A binder for this site faces a mixed chemical problem. The surface, built from strands and loops, displays aromatic rings among charged and polar groups, so the binder must cover the rings without stranding polar atoms that have lost their water. The target is a right-handed beta helix domain-containing protein from a Marinimicrobia bacterium, and the binder is a 64-residue minibinder. Every structure here is a computer model, and every effect on binding is predicted from those models rather than measured.

Target sequence: MRFILILLANICFTMSLQEAYNNASSFEEYDKYIILEPGQTYYGGLGIYEGDVFIDCKGSIIDLQNQNGIWIYADEDYLASLDIQYCNIINGAYYGISYSGISSGSVTNCNFYNNDIGIKPFDYSQVDIENCNFIDNLSYGLGIIGEYASVTINYSNSWGSENGDYWENCPG

Starting binder: FKEMFDLSGAKTEEELIKSVKEKVSKVSPEDLEEAKKILFENILDVYGVELKVKKELVKFLRKQ

This is the structural model for those sequences.
């Protein structure tokens, strides 16, 4: 007689990114230190508006469900940052990841697929991007809005965007 | 629920401020934290708004 345990284990793959953030503990320099499970899909975006956050997806998928993505906002009263790696970020209605205010962070070894904008840094944000692929994002892979964001990007590629693979206000 | 917090109708910074304050005032206590996150998110995405104004609105939301 077969047990239903396999079906119950499959239910766990519906965990939200917000739940993973809520359950995270501090570790070293991070206020929230998040390690996701390989082979899983996490649903929905996340807002970070205080504290230093780390996410290692370990190759898992963040499915933004055609909604808002991951957004980080900082100001002088509440600093905030996100360092994120090894994530597959898909289906953001407006963006995969957005950095605003004076927020900062790094995006390393991530893929951005079928978002409107893969990464959207603006205001006075500071973002270091390394080893990222941007594939079939509707407007841009990397979309820098305005004149003041400080972005470095290395070892990355972008193609299949509707407005070309050009970066608005690209470094250089 | 999210539709209640749409800010796209505001054409000026003054209209945006008024809209945010009105929408917060109508939220029940049990929905307040979720409403604040939605409004926070929407404020950040409003095109053409100076960071100073965004900061003031965020400061207002944090106090609610």
């Amino acid at each position: 007689m077969r047990f239903i345990l396999i079906l119950l284990a499959n239910i766990c793959f519906t965990m939200s990114l917000q739940e993973a953030y809520n359950n995270a503990s501090s570790f070293e320099e991070y206020d929230k230190y998040i390690i996701l499970e390989p082979g899983q899909t996490y649903y929905g975006g996340l807002g970070i508006y205080e504290g230093d956050v780390f996410i290692d997806c370990k190759g898992s998928i963040i499915d933004l469900q055609n909604q808002n993505g991951i957004w980080i906002y900082a100001d002088e009263d509440y600093l905030a940052s996100l360092d994120i790696q090894y994530c597959n970020i898909i289906n953001g209605a407006y963006y995969g990841i957005s950095y605003s205010g004076i927020s900062s962070g790094s995006v390393t070894n991530c893929n951005f697929y079928n978002n409107d904008i893969g990464i959207k840094p603006f205001d006075y944000s500071q973002v270091d991007i390394e080893n990222c692929n941007f594939i079939d994002n509707l407007s841009y892979g990397l979309g820098i809005i305005g004149e003041y964001a400080s972005v470095t990007i290395n070892y990355s590629n972008s193609w299949g965007s509707e407005n070309g693979d050009y970066w608005e206000n690209c470094p250089g | 629920f999210k539709e209640m917090f749409d800010l796209s109708g505001a054409k000026t910074e003054e209209e945006l401020i008024k809209s945010v304050k009105e929408k917060v005032s109508k939220v029940s206590p049990e929905d307040l934290e979720e409403a604040k996150k939605i409004l926070f998110e929407n404020i950040l995405d409003v095109y053409g708004v100076e960071l100073k104004v965004k900061k003031e609105l965020v400061k207002f939301l944090r106090k609610q």

Each variant is compared with the incumbent, the best design so far. Replacements are always in the binder.

Variant 1 combines E41→Q and L44→I in helix 2. E41 lies against target N68 and W71, hydrogen bonding to the latter, while L44 rests on target W71 and Y73. Predicted binding is weaker. I44 keeps both rings, but Q41 hydrogen bonds to N68 instead. A carboxylate may suit the tryptophan's NH better than an amide does.

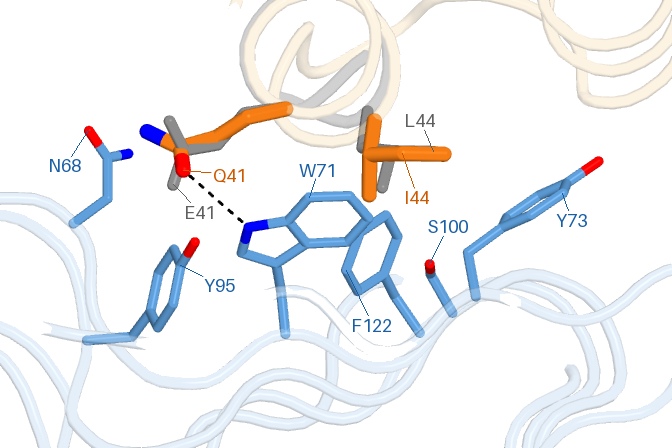
E41→Q and L44→I near target N68, W71 and Y73, with old side chains gray, new ones orange and target residues blue. Each close-up shows one of several predicted models, with close polar atoms joined by dashes; the discussion ignores those that don't recur across predictions.

Variant 2 makes F40→G and L51→V. F40, in helix 2, covers target Y49, W71 and Y73; L51, in helix 3, meets target G101, D123 and Y124. This design is predicted to bind far worse, and the model cannot place it reliably. Both replacements remove nonpolar surface, and glycine may also loosen the helix.

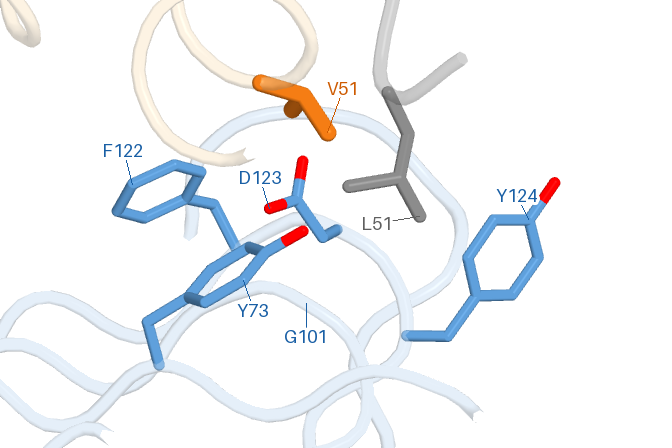
L51→V beside target G101, D123 and Y124.

Variant 3 pairs L44→F, at the target's W71 and Y73, with R62→K in helix 3. R62 hydrogen bonds to the backbone of target Y49 and leans on target Y78. Predicted binding is much weaker, with no trustworthy arrangement of the complex. Phenylalanine may crowd the rings, or lysine may be a poor substitute for arginine's flat guanidinium group.

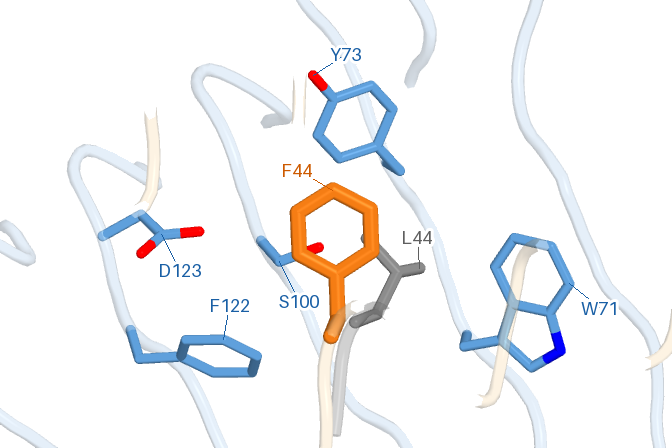
L44→F laid onto the earlier design's pose, near target W71 and Y73.

Variant 4 carries K55→R and R62→I. K55, in helix 3, touches target D75 and forms a salt bridge with target E76; R62 spans target Y49 and Y78. The pair is predicted to bind far worse, and its placement is uncertain. Position 55 keeps its charge, whereas isoleucine cannot donate a side-chain hydrogen bond, making position 62 the likelier cause.

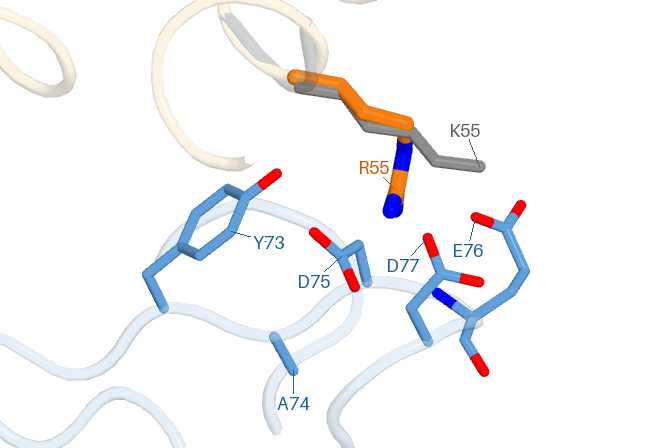
K55→R laid onto the earlier design's pose, near target D75 and E76.

Variant 5 introduces F40→W and E41→Y, where F40 contacts target Y49, W71 and Y73, and E41 contacts target N68 and W71. Predicted binding is weaker. The larger rings reach only the same partners, the hydrogen bond to W71 disappears, and binder L51 leaves target D123. The added bulk apparently does not repay these losses.

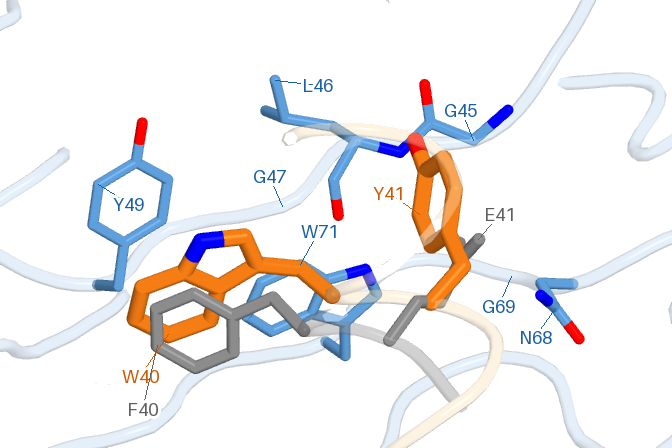
F40→W and E41→Y near target Y49, N68 and W71.

In variant 6, L44→M alters the contact with target W71 and Y73, and R62→S the contact with target Y49 and Y78. The design is predicted to bind much worse, and no dependable complex emerges. Methionine remains nonpolar, but serine is probably too short to reach the arginine's partners.

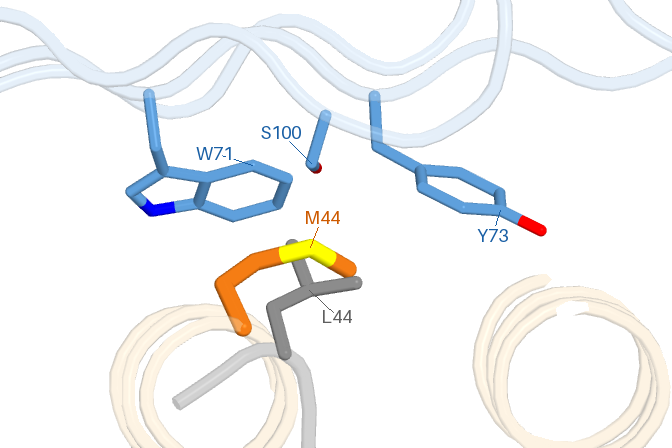
L44→M beside target W71, Y73 and S100.

Variant 7 makes K37→Y and F40→I in helix 2. K37 only grazes target Q18, Y49 and W71, while F40 sits on target Y49, W71 and Y73. Predicted binding is far stronger, and this design becomes the incumbent, carrying both replacements forward. Y37 lies against target G47 and W71 and hydrogen bonds to the G47 backbone. I40 retains Y49 and W71 but gives up Y73, and binder K2 loses a hydrogen bond to target Q67. Glycine leaves its backbone accessible, which plausibly suits a flat ring tipped with a hydroxyl. The smaller isoleucine may make room for that ring, but the two contributions cannot be separated.

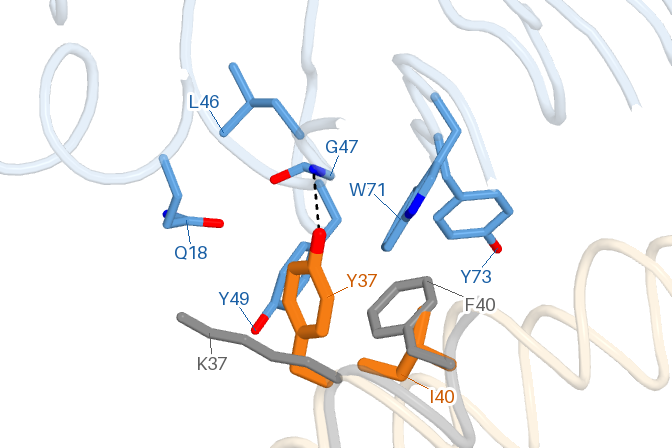
K37→Y and F40→I among target G47, Y49, W71 and Y73.

Variant 8 combines K2→L and D45→E. K2, in a loop, now just brushes target Q67; D45, in helix 2, hydrogen bonds to target N68. It is predicted to bind worse. L2 makes no lasting contact, and E45 exchanges N68 for a salt bridge with target K120. The contacts do not clearly explain the decline.

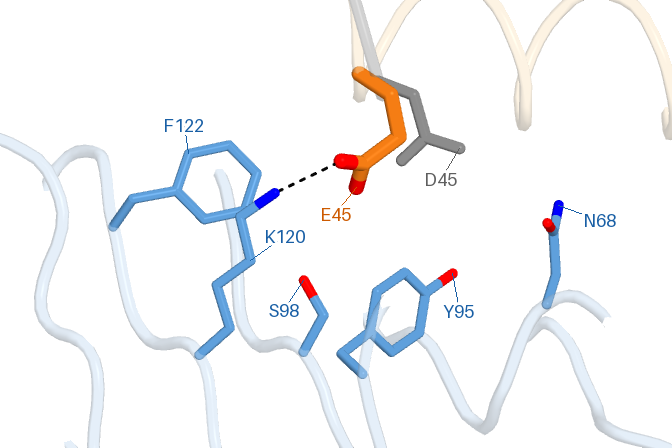
D45→E near target N68 and K120.

Variant 9 makes Y37→K and L44→H. Y37 engages target G47 and W71, and L44 target W71 and Y73. Predicted binding is far weaker. K37 manages only a hydrogen bond to target Q18, H44 keeps both rings, and binder D45 loses target N68. Uncovering G47 and partly burying a polar imidazole could each be costly.

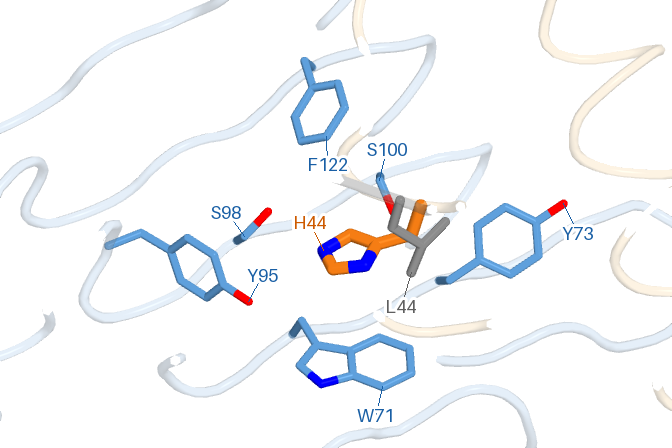
L44→H beside target W71 and Y73.

Variant 10 couples Y37→K with K55→G, changing the residue on target G47 and W71 and the one on target D75 and E76. It is predicted to bind much worse, without a credible binding position. The missing tyrosine is again a suspect, as is glycine's flexibility within helix 3.

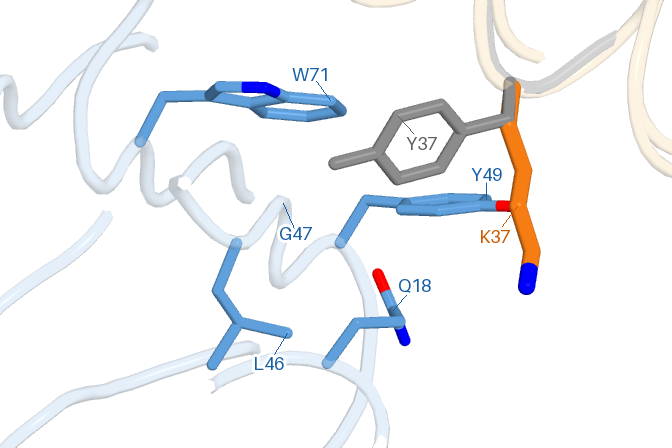
Y37→K laid onto the earlier design's pose, near target G47 and W71.

Variant 11 carries I40→F and K55→G. I40 touches target Y49 and W71, and K55 target D75 and E76. Predicted binding is much weaker. F40 regains target Y73, while G55 scarcely meets that ring and has no salt bridge. Phenylalanine may fit poorly beside binder Y37, or glycine may destabilize the helix; an extra aromatic contact evidently guarantees little.

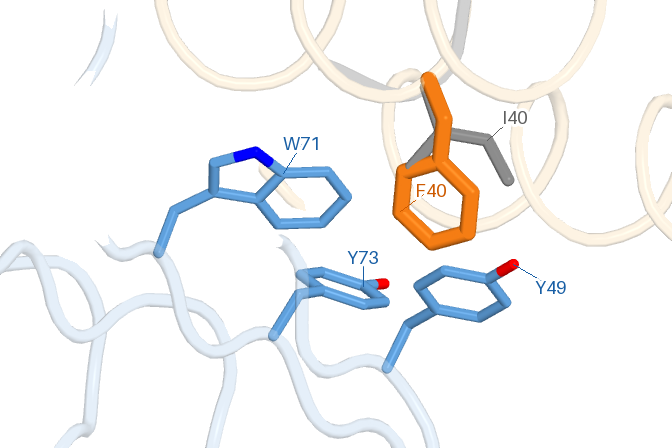
I40→F against target Y49, W71 and Y73.

Variant 12 makes K55→E and R62→K. K55 pairs with target E76, and in this incumbent R62 adds a salt bridge with target E50 to its Y49 and Y78 contacts. The result is predicted to bind far worse, and the model finds no convincing placement. Charge reversal near acidic residues could be responsible, but so could the lost arginine, a feature shared with variants 3, 4 and 6.

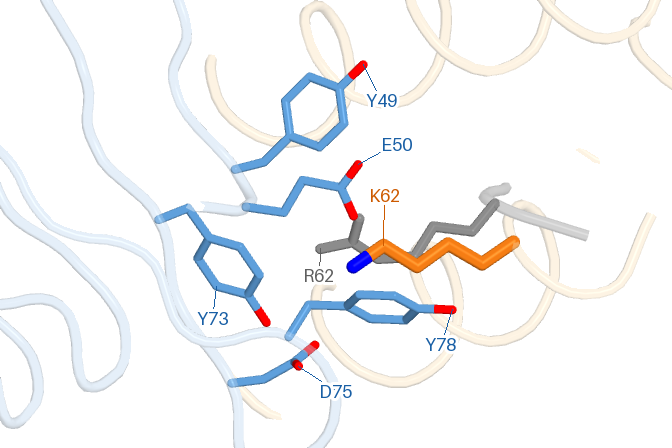
R62→K near target Y49, E50 and Y78.

Variant 13 pairs K2→E, at the edge of target Q67, with L44→M, on target W71 and Y73. Predicted binding is essentially unchanged, and the incumbent stays. E2 has no stable partner, and M44 keeps both rings. Binder Y37 gains a hydrogen bond to target Q18, binder R62 settles against target Y49, and binder L51 trades target D123 for Y73. Methionine seems tolerated, which points toward R62→S as the trouble in variant 6.

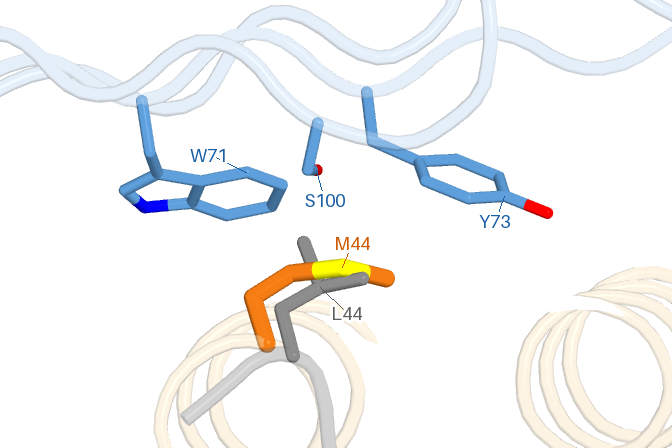
L44→M next to target W71, Y73 and S100.

Variant 14 tries K2→H and L44→I, again at the slight contact with target Q67 and at target W71 and Y73. It is predicted to bind about as well as the incumbent, which is retained. H2 finds no steady partner, I44 preserves both ring contacts, and binder D45 switches from target N68 to a salt bridge with K120. Isoleucine appears acceptable here, suggesting that E41→Q was the liability in variant 1.

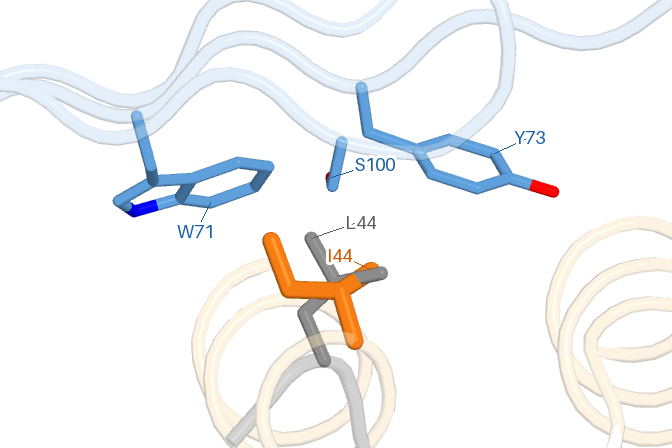
L44→I beside target W71, Y73 and S100.

Variant 15 combines D45→Y and R62→K. D45 hydrogen bonds to target N68, while R62 holds target Y49, E50 and Y78. Predicted binding is far weaker, and the complex cannot be modelled with confidence. Tyrosine may be too bulky, but lysine again accompanies a large loss, suggesting that positive charge alone is insufficient at position 62.

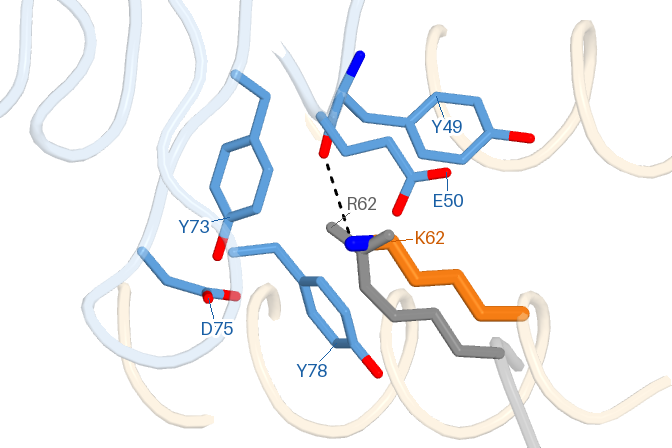
R62→K among target Y49, E50 and Y78.

Variant 16 makes L44→I and K55→E. L44 rests on target W71 and Y73, and K55 touches target D75 and pairs with E76. The design is predicted to bind better and becomes the incumbent, with both replacements kept. I44 holds the same rings, while E55 only skims target Y73 and D75. Binder D45 moves from target N68 to K120, and binder K54 loses its salt bridge with target D123. Since L44→I made little difference in variant 14, K55→E may contribute, although the contacts do not explain the gain. The loss in variant 12 now looks more attributable to R62→K.

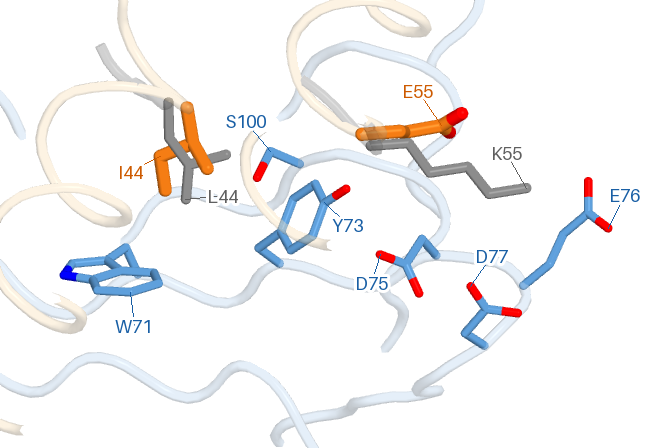
L44→I and K55→E near target W71, Y73, D75 and E76.

Variant 17 introduces E41→K and R62→Y. E41 meets target N68 and hydrogen bonds to target W71; R62 engages target Y49, E50 and Y78. Predicted binding is much weaker, with no reliable placement. Lysine cannot accept the tryptophan's hydrogen bond, and tyrosine cannot form the salt bridge, so either may be responsible.

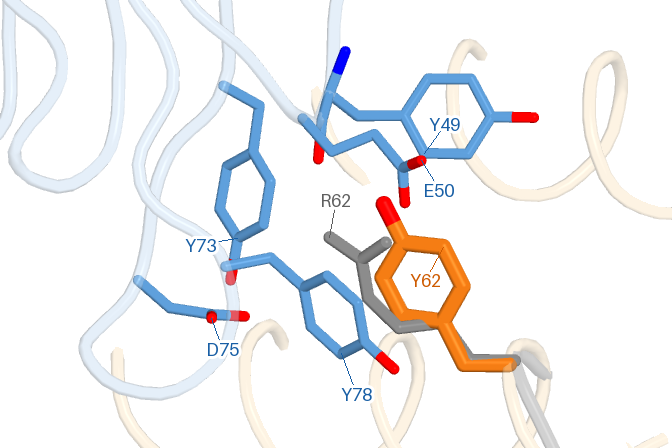
R62→Y laid onto the earlier design's pose, near target Y49, E50 and Y78.

The best design overall is variant 16, which carries K37→Y, F40→I, L44→I and K55→E. It is predicted to bind far better than the starting binder, and its interface is modelled with confidence.

Final binder: FKEMFDLSGAKTEEELIKSVKEKVSKVSPEDLEEAKYILIENIIDVYGVELKVKEELVKFLRKQ

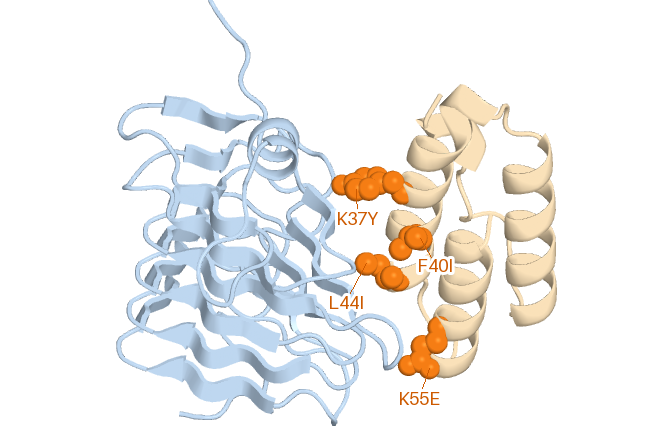
The final complex, with the target pale blue, the binder pale orange and side chains that differ from the start as orange spheres.

The predictions favor a binder that covers the target's Y49, W71 and Y73 with moderately sized nonpolar side chains and surrounds them with well-placed polar bonds. On binder helix 2, that means tyrosine at 37 to reach the target's G47 backbone, accompanied by isoleucine at 40. Position 44 accepts leucine, isoleucine or methionine. Glutamate at 41 hydrogen bonds to target W71, and aspartate at 45 can pair with target K120.

On helix 3, L51 covers target G101, D123 and Y124, and V58, never varied, rests on target Y73. The most consistent preference is for arginine at 62, which engages target Y49, E50 and Y78: every variant lacking it is predicted to bind far worse, though each also carries another replacement. Position 55 needs no salt bridge, and position 2 offers little contact. The predictions argue against giving up Y37, E41 or R62, and, more tentatively, against glycine in these helices or rings at 44.